# Antibody Fv designs against a Pseudonocardiaceae SH3 domain-containing protein

Target, an SH3 domain-containing protein from Pseudonocardiaceae or one domain of it (residues unprefixed): MESSRIFAALGTVAAVLTWVNPPVAVAEPAGKEVPAAAACRQHAHSAKDPFNNGYPSKGSVPVRSAGPYADCRIDGYIDDSTRLHYHCYTTNDHGNTWTWVRVVGENIAGWVWDNNLKGNGSAVRC

Starting Fv (heavy chain H: and light chain L:, each numbered sequentially): VH: QVQLLESGAELARPGASVKLSCKASGYTGTKLVLQWVRQRPGQGLEWIGAINLKTGKTRYSQKFKGKATLTADTSSSTASMQLSSLASEDSAVYYCARLENDDDYWGQGTSVTVSS VL: DIQMTQSPSSLSASLGGKVTITCKANQDVENDVAWYQHKPGKGPRLLIYYTSDLLSGISSRFSGSGSGRDYSFSISNLEPEDAATYYCLQDEYAPYTFGGGTKLEIK

This is the structural model for those sequences.
């Protein structure tokens, strides 16, 4: 499968000889277009989802406890083997849905972009 | 603004079944979970179960397994609860609810009376 | 199913006073305890979620605290409109369970 497709991706890899290839963090929606009044800020996150068991859908998913925005600080990373309890989802000012998750058995909790969660996160709005 | 419109009062005989409905109007999202709670006369609130209207997935309190059956019609945003083998202890007000932090929405309640 | 033991089942209190209601879970519910007010002829009303977080628009006269298995709910500076039945709810583990309720009368 080392087809021309791989070399096309690696063709820009003349840049592979560069520092541009860190371990790939998963994508999140861009947050830099957040209006000034809607910068990183907390949303309500009570546990209301009776279908709360979940998992990340990817291998390195940021968790952000300060708010449901990609500009909020990352408090930790979780992977697709990390069992979660979903609380509820919120829609941020960009129209993107994020779920508050709690890592089962650990003191890690925060917002995760729904596209990085199996089942697209919680179905219960905060 | 979301509203939960519950079906009307039911009078039934022991052994019968009734089907209650709850329509979520004014809802425009793709995610909706409805929960059911009852209150018997002079008693406290009891959580019955929940249904995800998009997937049809259900969860029930152990007490209500075999008593209540939750179904959903996603196209009309309507959840239904069938109560089977009715007995006098099933006489109660049955609420549907959409529980959210900012916008806790409860239906008005549907009275079910089981009398011989 | 998780049991929530709510105490007391009823109480009376004077205007301007303070009451405290407790709920004890039979296992750790990780602070996922909500408190509801229920008046006849109306649907239940959420006041507090996640032990102590006050719902927007709810008076700060209502408060909650606790952890693990032991949770408390208080109403200070009682008003006539506080007459109602109050319920705790654990919502960490489905199936969710209510406490038995506390009927509050204002004298």
């Amino acid at each position: 499968m080392e087809s021309s497709r791989i070399f096309a991706a690696l063709g820009t890899v003349a840049a592979v000889l560069t520092w541009v290839n860190p371990p790939v963090a998963v994508a999140e929606p861009a947050g830099k277009e957040v209006p000034a009044a809607a910068a990183c800020r907390q949303h309500a996150h009570s546990a209301k989802d009776p279908f709360n068991n979940g998992y990340p859908s990817k291998g390195s998913v940021p968790v952000r406890s300060a708010g449901p925005y990609a500009d909020c600080r990352i408090d930790g990373y979780i992977d697709d083997s990390t069992r979660l309890h979903y609380h509820c989802y919120t829609t941020n000012d960009h129209g993107n849905t994020w779920t508050w998750v709690r890592v089962v058995g650990e003191n890690i909790a925060g917002w995760v972009w729904d596209n990085n969660l199996k089942g697209n996160g919680s179905a219960v709005r905060c | 603004q979301v509203q939960l419109l519950e079906s009307g009062a039911e009078l039934a005989r022991p052994g019968a079944s009734v089907k209650l409905s709850c329509k979520a109007s004014g809802y425009t999202g793709t995610k909706l979970v409805l929960q059911w709670v009852r209150q018997r006369p002079g008693q406290g609130l009891e959580w019955i179960g929940a249904i995800n209207l998009k997937t049809g997935k259900t969860r029930y309190s152990q007490k209500f397994k075999g008593k209540a059956t939750l179904t959903a019609d996603t196209s009309s945003s309507t959840a239904s609860m069938q109560l089977s083998s009715l007995a006098s202890e099933d006489s109660a007000v049955y609420y549907c609810a959409r529980l959210e932090n900012d916008d806790d929405y409860w239906g008005q309640g549907t009275s079910v009376t089981v009398s011989s | 199913d998780i049991q929530m033991t709510q105490s007391p089942s009823s109480l009376s209190a004077s205007l301007g006073g303070k009451v405290t209601i407790t709920c004890k879970a039979n296992q750790d519910v990780e602070n996922d305890v909500a408190w509801y007010q229920h008046k006849p002829g109306k649907g239940p009303r959420l006041l507090i979620y996640y032990t102590s977080d006050l719902l927007s628009g709810i008076s700060s006269r209502f408060s909650g605290s606790g952890s693990g298995r032991d949770y408390s709910f208080s109403i200070s500076n009682l008003e006539p409109e506080d007459a109602a039945t109050y319920y705790c709810l654990q919502d960490e583990y489905a199936p969710y369970t209510f406490g038995g309720g506390t009927k509050l009368e204002i004298k």

Nothing here has been measured: all structures and effects on binding are a model's predictions.

## L:Y96R

L:Tyr96, in CDR-L3, rests against Pro50 and hydrogen-bonds to the backbone of Asp49. The L:Y96R variant is predicted to bind the target worse, so the starting Fv remains the working design.

The mutant has no reliable docked structure. Arginine may suit the spot poorly because it takes a ring away from Pro50 and brings positive charge near Lys48.

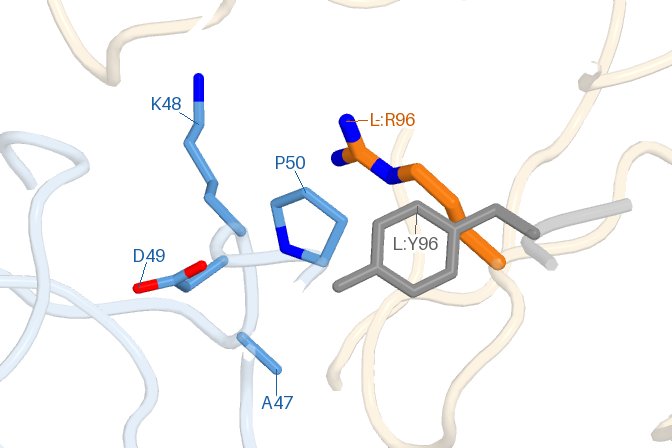
L:Y96R near Ala47, Lys48, Asp49 and Pro50, with the old side chain gray, the new one orange and target residues blue. These views use one predicted model apiece and draw its polar contacts as dashes; only those that persist from model to model count as bonds in the text.

## H:L99A

H:Leu99, in CDR-H3, only grazes Lys48 and Val124. The model suggests that H:L99A leaves affinity higher, and the swap enters the working design.

Alanine sits against Val124. L:Asp32 gains a salt bridge to Lys48 and a hydrogen bond to His87, while H:Lys31 loses its bridge to Asp114. The smaller side chain probably lets the light chain settle closer to the target.

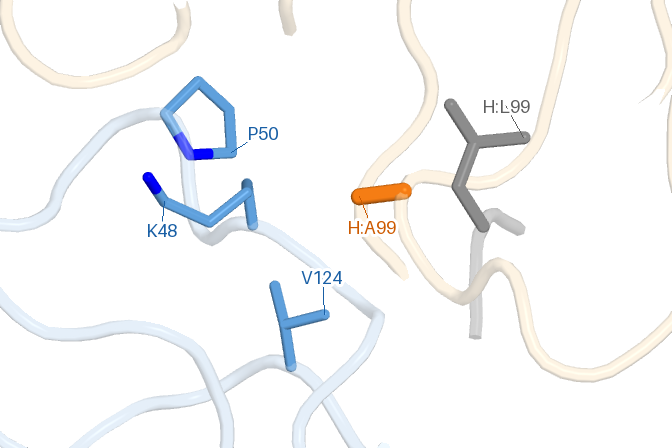
H:L99A with Lys48, Pro50 and Val124.

## H:D102Y

H:Asp102, in CDR-H3, makes only glancing contact with Ser46 and Cys126. Carrying H:D102Y, the binder is expected to attach less firmly, and the swap is dropped.

Tyrosine reaches Ala44, but L:Asp91 loses its salt bridge to Lys48 and L:Tyr50 leaves His45. The ring may shift the Fv at the light chain's expense, and it also removes an acid from the vicinity of Arg125.

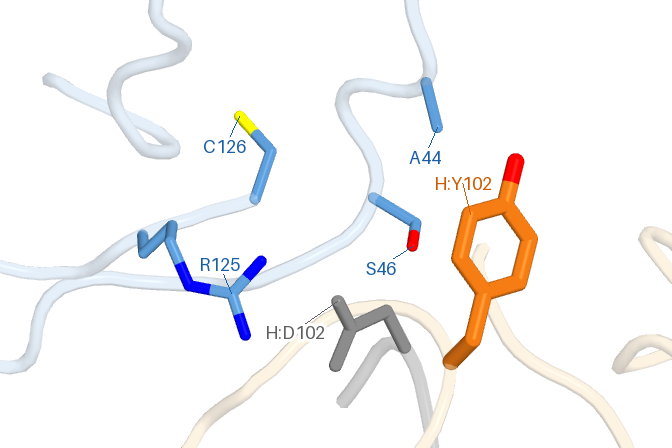
H:D102Y with Ala44, Ser46, Arg125 and Cys126.

## H:R59Y

H:Arg59, in CDR-H2, lies against Phe51 and hydrogen-bonds to the backbone of Pro50. The prediction for H:R59Y is probably no real difference in affinity, so arginine stays.

Tyrosine keeps the Phe51 contact without the hydrogen bond. Either side chain seems able to cover the target's ring.

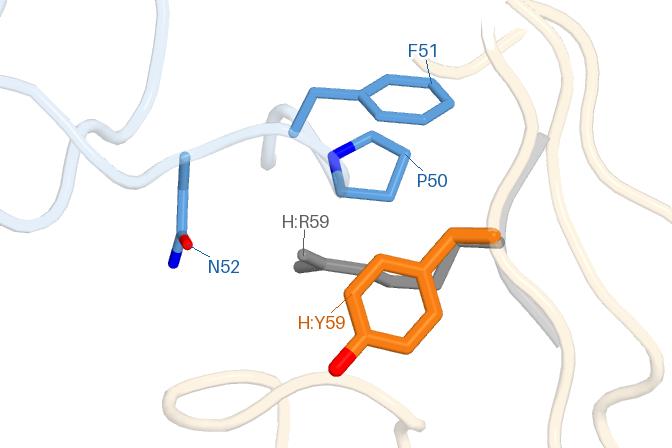
H:R59Y with Pro50, Phe51 and Asn52.

## L:Y96I

In the working design, L:Tyr96 touches Lys48 and Pro50 and bonds to the Asp49 backbone. The L:Y96I variant is predicted to bind far worse and is discarded.

The model cannot place this mutant with confidence. Since arginine also fares poorly here, the site probably needs a flat aromatic ring, which a shorter, branched hydrophobe cannot replace.

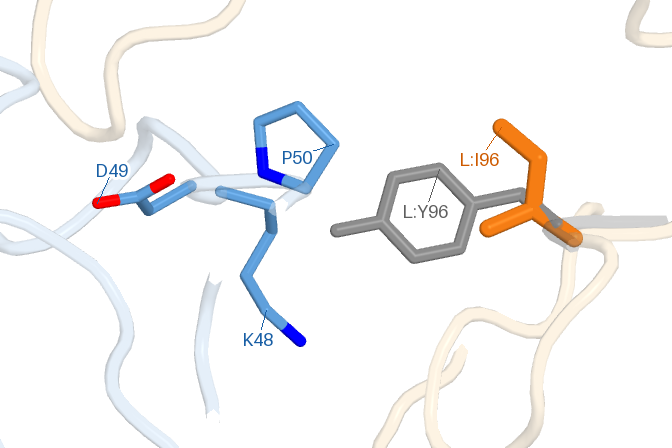
L:Y96I, laid onto the earlier design's pose, with Lys48, Asp49 and Pro50.

## H:A50S and L:E92W

H:Ala50, in CDR-H2, meets Pro50 and Phe51. L:Glu92, in CDR-L3, hydrogen-bonds to His85 and forms a salt bridge with Arg102. Together, H:A50S and L:E92W would seem to leave computed affinity much lower, and neither is kept.

No dependable binding arrangement emerges. Serine puts a hydroxyl against a nonpolar patch, and tryptophan replaces a paired charge with bulk. Either or both could be responsible.

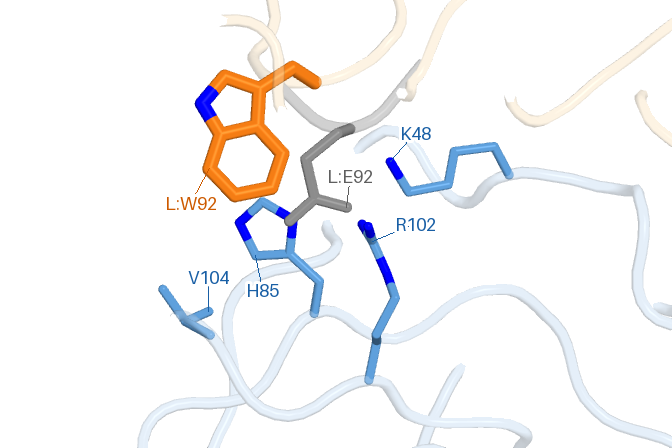
L:E92W with Lys48, His85, Arg102 and Val104.

## H:E100D

H:Glu100, in CDR-H3, lies along Arg125 and forms a salt bridge with it. With H:E100D, the binder is expected to attach far less firmly, so glutamate stays.

The mutant's position on the target is uncertain. Aspartate keeps the charge but is one methylene shorter, which suggests that reach matters for meeting Arg125.

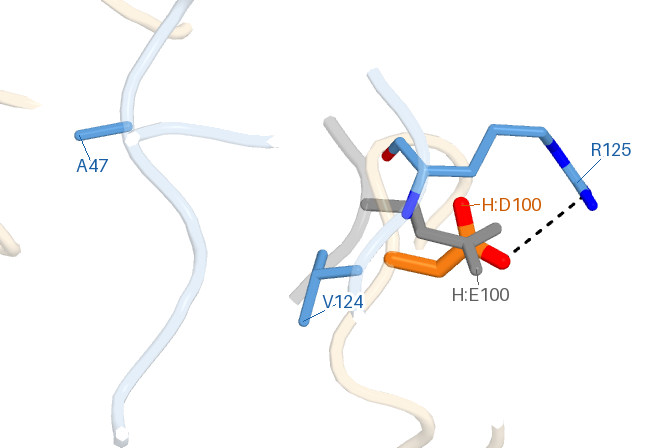
H:E100D with Ala47, Val124 and Arg125.

## H:N101S

H:Asn101, in CDR-H3, just brushes Ser46 and Ala47. For H:N101S, the model points to a probable loss in affinity, and the swap is set aside.

Serine nestles against Ala44, His45, Ser46 and Cys126, hydrogen-bonding to the backbone there. However, L:Glu30 loses its salt bridge to Arg102 and L:Asp32 its bond to His87. The local gains apparently do not repay these light-chain losses.

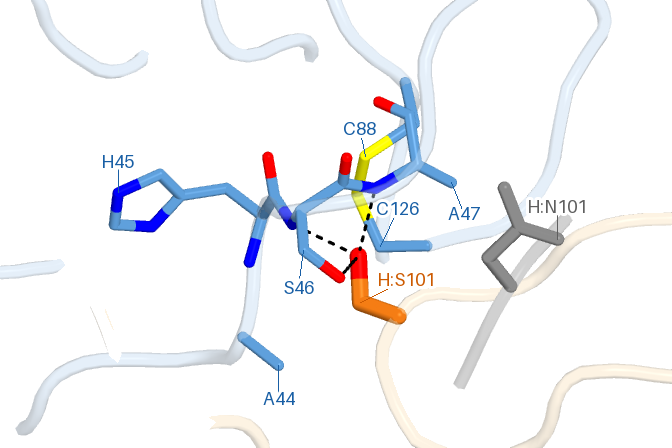
H:N101S, with the old binder laid onto the new pose, beside Ala44, His45, Ser46, Ala47 and Cys126.

## H:K31L

H:Lys31, in CDR-H1, leans on Tyr89 and Ala123. The H:K31L variant probably binds about equally, by prediction, and is not adopted.

Leucine makes no lasting contact with the target, while L:Ala94 picks up Pro50. The lysine's packing appears to contribute little.

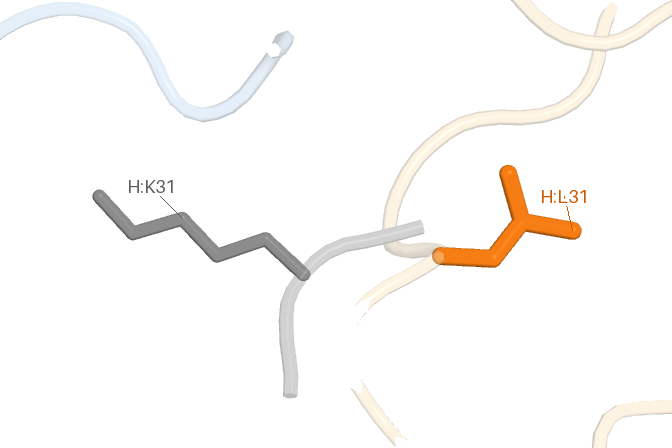
H:K31L, with the old binder laid onto the new pose and no target residue close enough to draw.

## H:A99I and H:E100T

In CDR-H3, H:Ala99 contacts Val124 and H:Glu100 pairs with Arg125. The model suggests that H:A99I with H:E100T leaves affinity lower, so both are dropped.

Isoleucine touches Lys48, Pro50 and Val124. Threonine hydrogen-bonds to Lys48 and the Arg125 backbone but cannot form the salt bridge. L:Asp91 also loses its bridge to Lys48. Crowding at H:99 and lost charge at H:100 are both plausible causes, and this mutant cannot separate them.

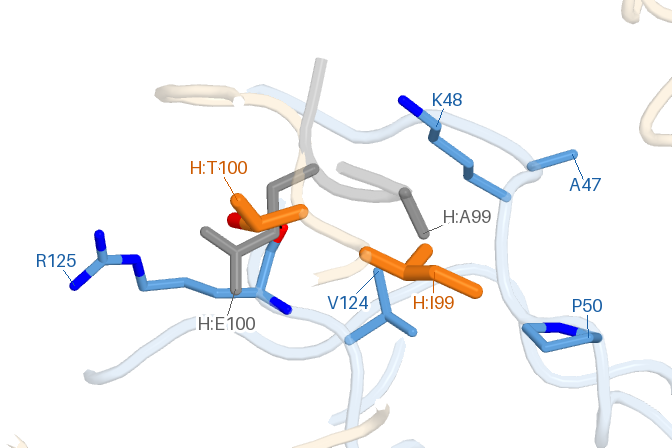
H:A99I and H:E100T with Ala47, Lys48, Pro50, Val124 and Arg125.

## L:E92D

L:Glu92 packs and hydrogen-bonds against His85 and bridges to Arg102, both on target strands. Carrying L:E92D, the binder is predicted to attach far more firmly, and the swap joins the working design.

Aspartate keeps the hydrogen bonds and salt bridge, and its backbone also bonds to the target's Asn52. L:Asp32 now pairs with Arg102 as well, L:Glu30 bonds to the Gly105 backbone, and H:Asn52 meets Phe51. The shorter acid probably lets its neighbors gather around Arg102. The same shortening is unfavorable at H:100, so the best length depends on the site.

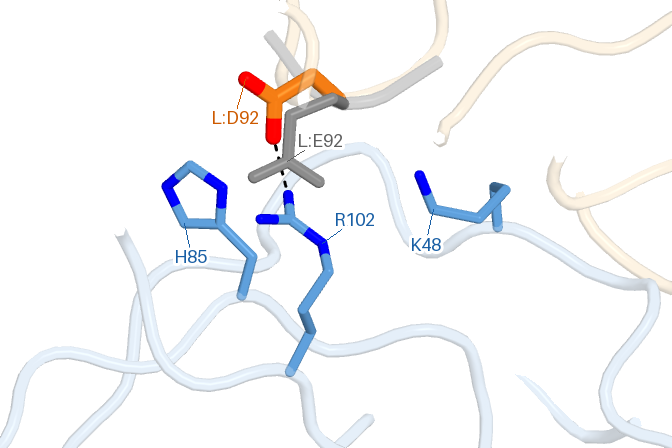
L:E92D with Lys48, His85 and Arg102.

## H:A50F and L:D32Q

H:Ala50 sits against Pro50 and Phe51. L:Asp32, in CDR-L1, bridges to Lys48 and Arg102 and hydrogen-bonds to His87. The computed result of H:A50F with L:D32Q is probably a large loss in affinity, and neither swap is retained.

The model finds no trustworthy complex. Phenylalanine may be too large for the space, and glutamine removes the charge between the basic residues. The effect cannot be assigned to one swap.

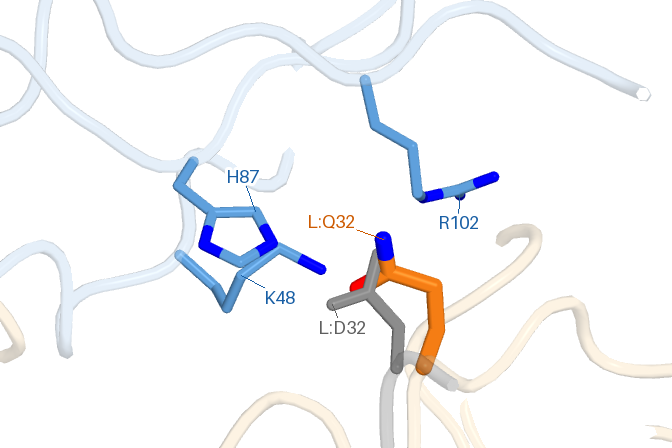
L:D32Q, laid onto the earlier design's pose, with Lys48, His87 and Arg102.

## H:D102E and L:Y96F

H:Asp102 now has no consistent target contact, while L:Tyr96 rests on Pro50 and bonds to the Asp49 backbone. The variant with H:D102E and L:Y96F is predicted to bind better, and both swaps pass into the working design.

Glutamate reaches Arg125 to form a salt bridge. Phenylalanine gives up the hydrogen bond but lies against Lys48 and Pro50, and L:Tyr93 gains contact with Asn53. Neither swap can be credited alone, though the result fits the idea that the ring at L:96 matters more than its hydroxyl.

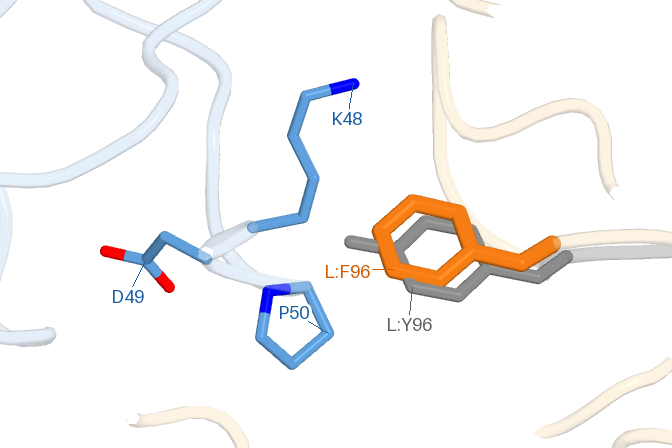
L:Y96F with Lys48, Asp49 and Pro50.

## H:A99L

H:Ala99 touches Val124, and this swap restores the starting leucine. It would seem that H:A99L leaves predicted affinity much lower, so alanine stays.

Leucine contacts Lys48 instead of Val124. L:Asp32 loses its bridge to Lys48 and L:Tyr50 leaves His45, while H:Lys31 regains Asp114. This largely mirrors H:L99A and supports the inference that bulk here hinders the light chain's fit.

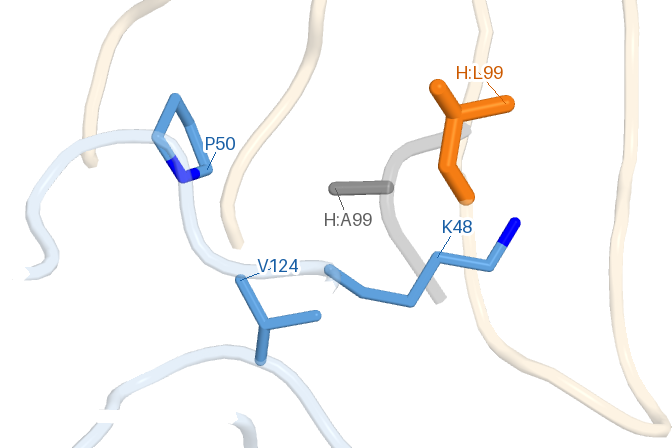
H:A99L with Lys48, Pro50 and Val124.

## H:L53F and H:N101T

H:Leu53, in CDR-H2, has no persistent target contact, and H:Asn101 rests on Ala47. With H:L53F and H:N101T, the binder is expected to attach about as firmly as before, and the working design is unchanged.

Phenylalanine also stays clear of the target. Threonine meets Ala44, His45 and Cys126 and hydrogen-bonds to Ser46, but L:Glu30 loses its bridge to Arg102 and its bond to Gly105. As with serine at H:101, local gains come with light-chain losses, which here may roughly cancel them.

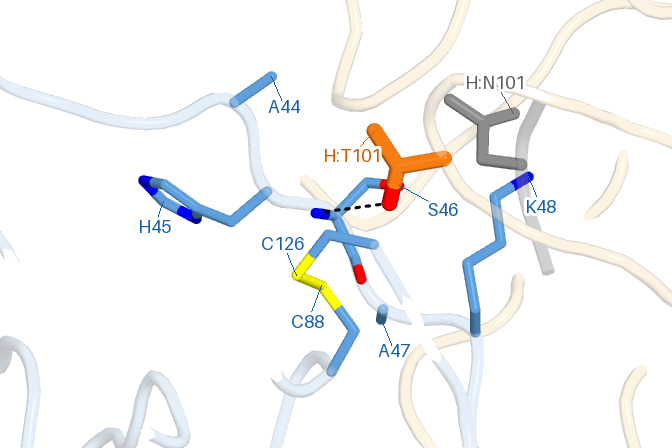
H:N101T with Ala44, His45, Ser46, Ala47, Lys48 and Cys126.

## The final design

The best design overall carries H:L99A, H:D102E, L:E92D and L:Y96F. It is predicted to bind far better than the starting Fv, with a confidently modelled interface.

Final sequence: VH: QVQLLESGAELARPGASVKLSCKASGYTGTKLVLQWVRQRPGQGLEWIGAINLKTGKTRYSQKFKGKATLTADTSSSTASMQLSSLASEDSAVYYCARAENEDDYWGQGTSVTVSS VL: DIQMTQSPSSLSASLGGKVTITCKANQDVENDVAWYQHKPGKGPRLLIYYTSDLLSGISSRFSGSGSGRDYSFSISNLEPEDAATYYCLQDDYAPFTFGGGTKLEIK

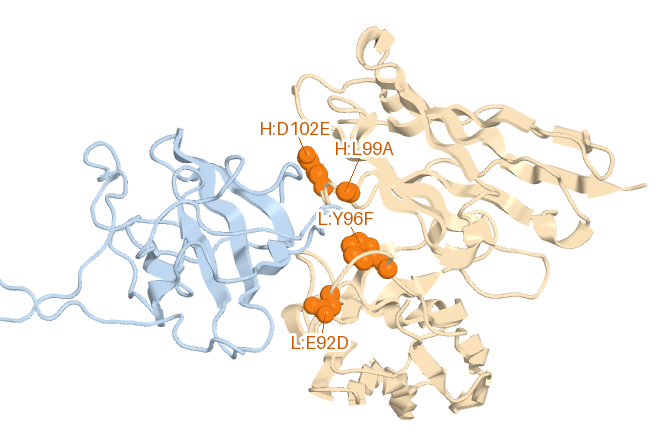
The whole final complex, with the target pale blue, the binder pale orange and side chains that differ from the start as orange spheres.

## What this target wants from a binder

The predictions favor acids of suitable length facing the target's basic residues. Arg102 pairs with L:Glu30, L:Asp32 and L:Asp92, and Lys48 with L:Asp32 and L:Asp91. Arg125 pairs with H:Glu100 and H:Glu102. Single swaps favor the shorter aspartate at L:92 and the longer glutamate at H:100.

For the Pro50–Phe51 loop, they favor nonpolar cover, with an aromatic ring at L:96 and support from H:Val33, H:Trp47 and H:Ala50. Replacing H:Ala50 is disfavored only in paired swaps, so its role is less certain. Beside Val124, H:99 does best as a small alanine. H:31 and H:59 tolerate the swaps tried.

The predictions argue against bulk at H:99, arginine or isoleucine at L:96, and tyrosine at H:102. They also give no reward for extra heavy-chain contacts around Ala44 or Asp114 when these come at the cost of the light chain's hold on Lys48, His87 and Arg102.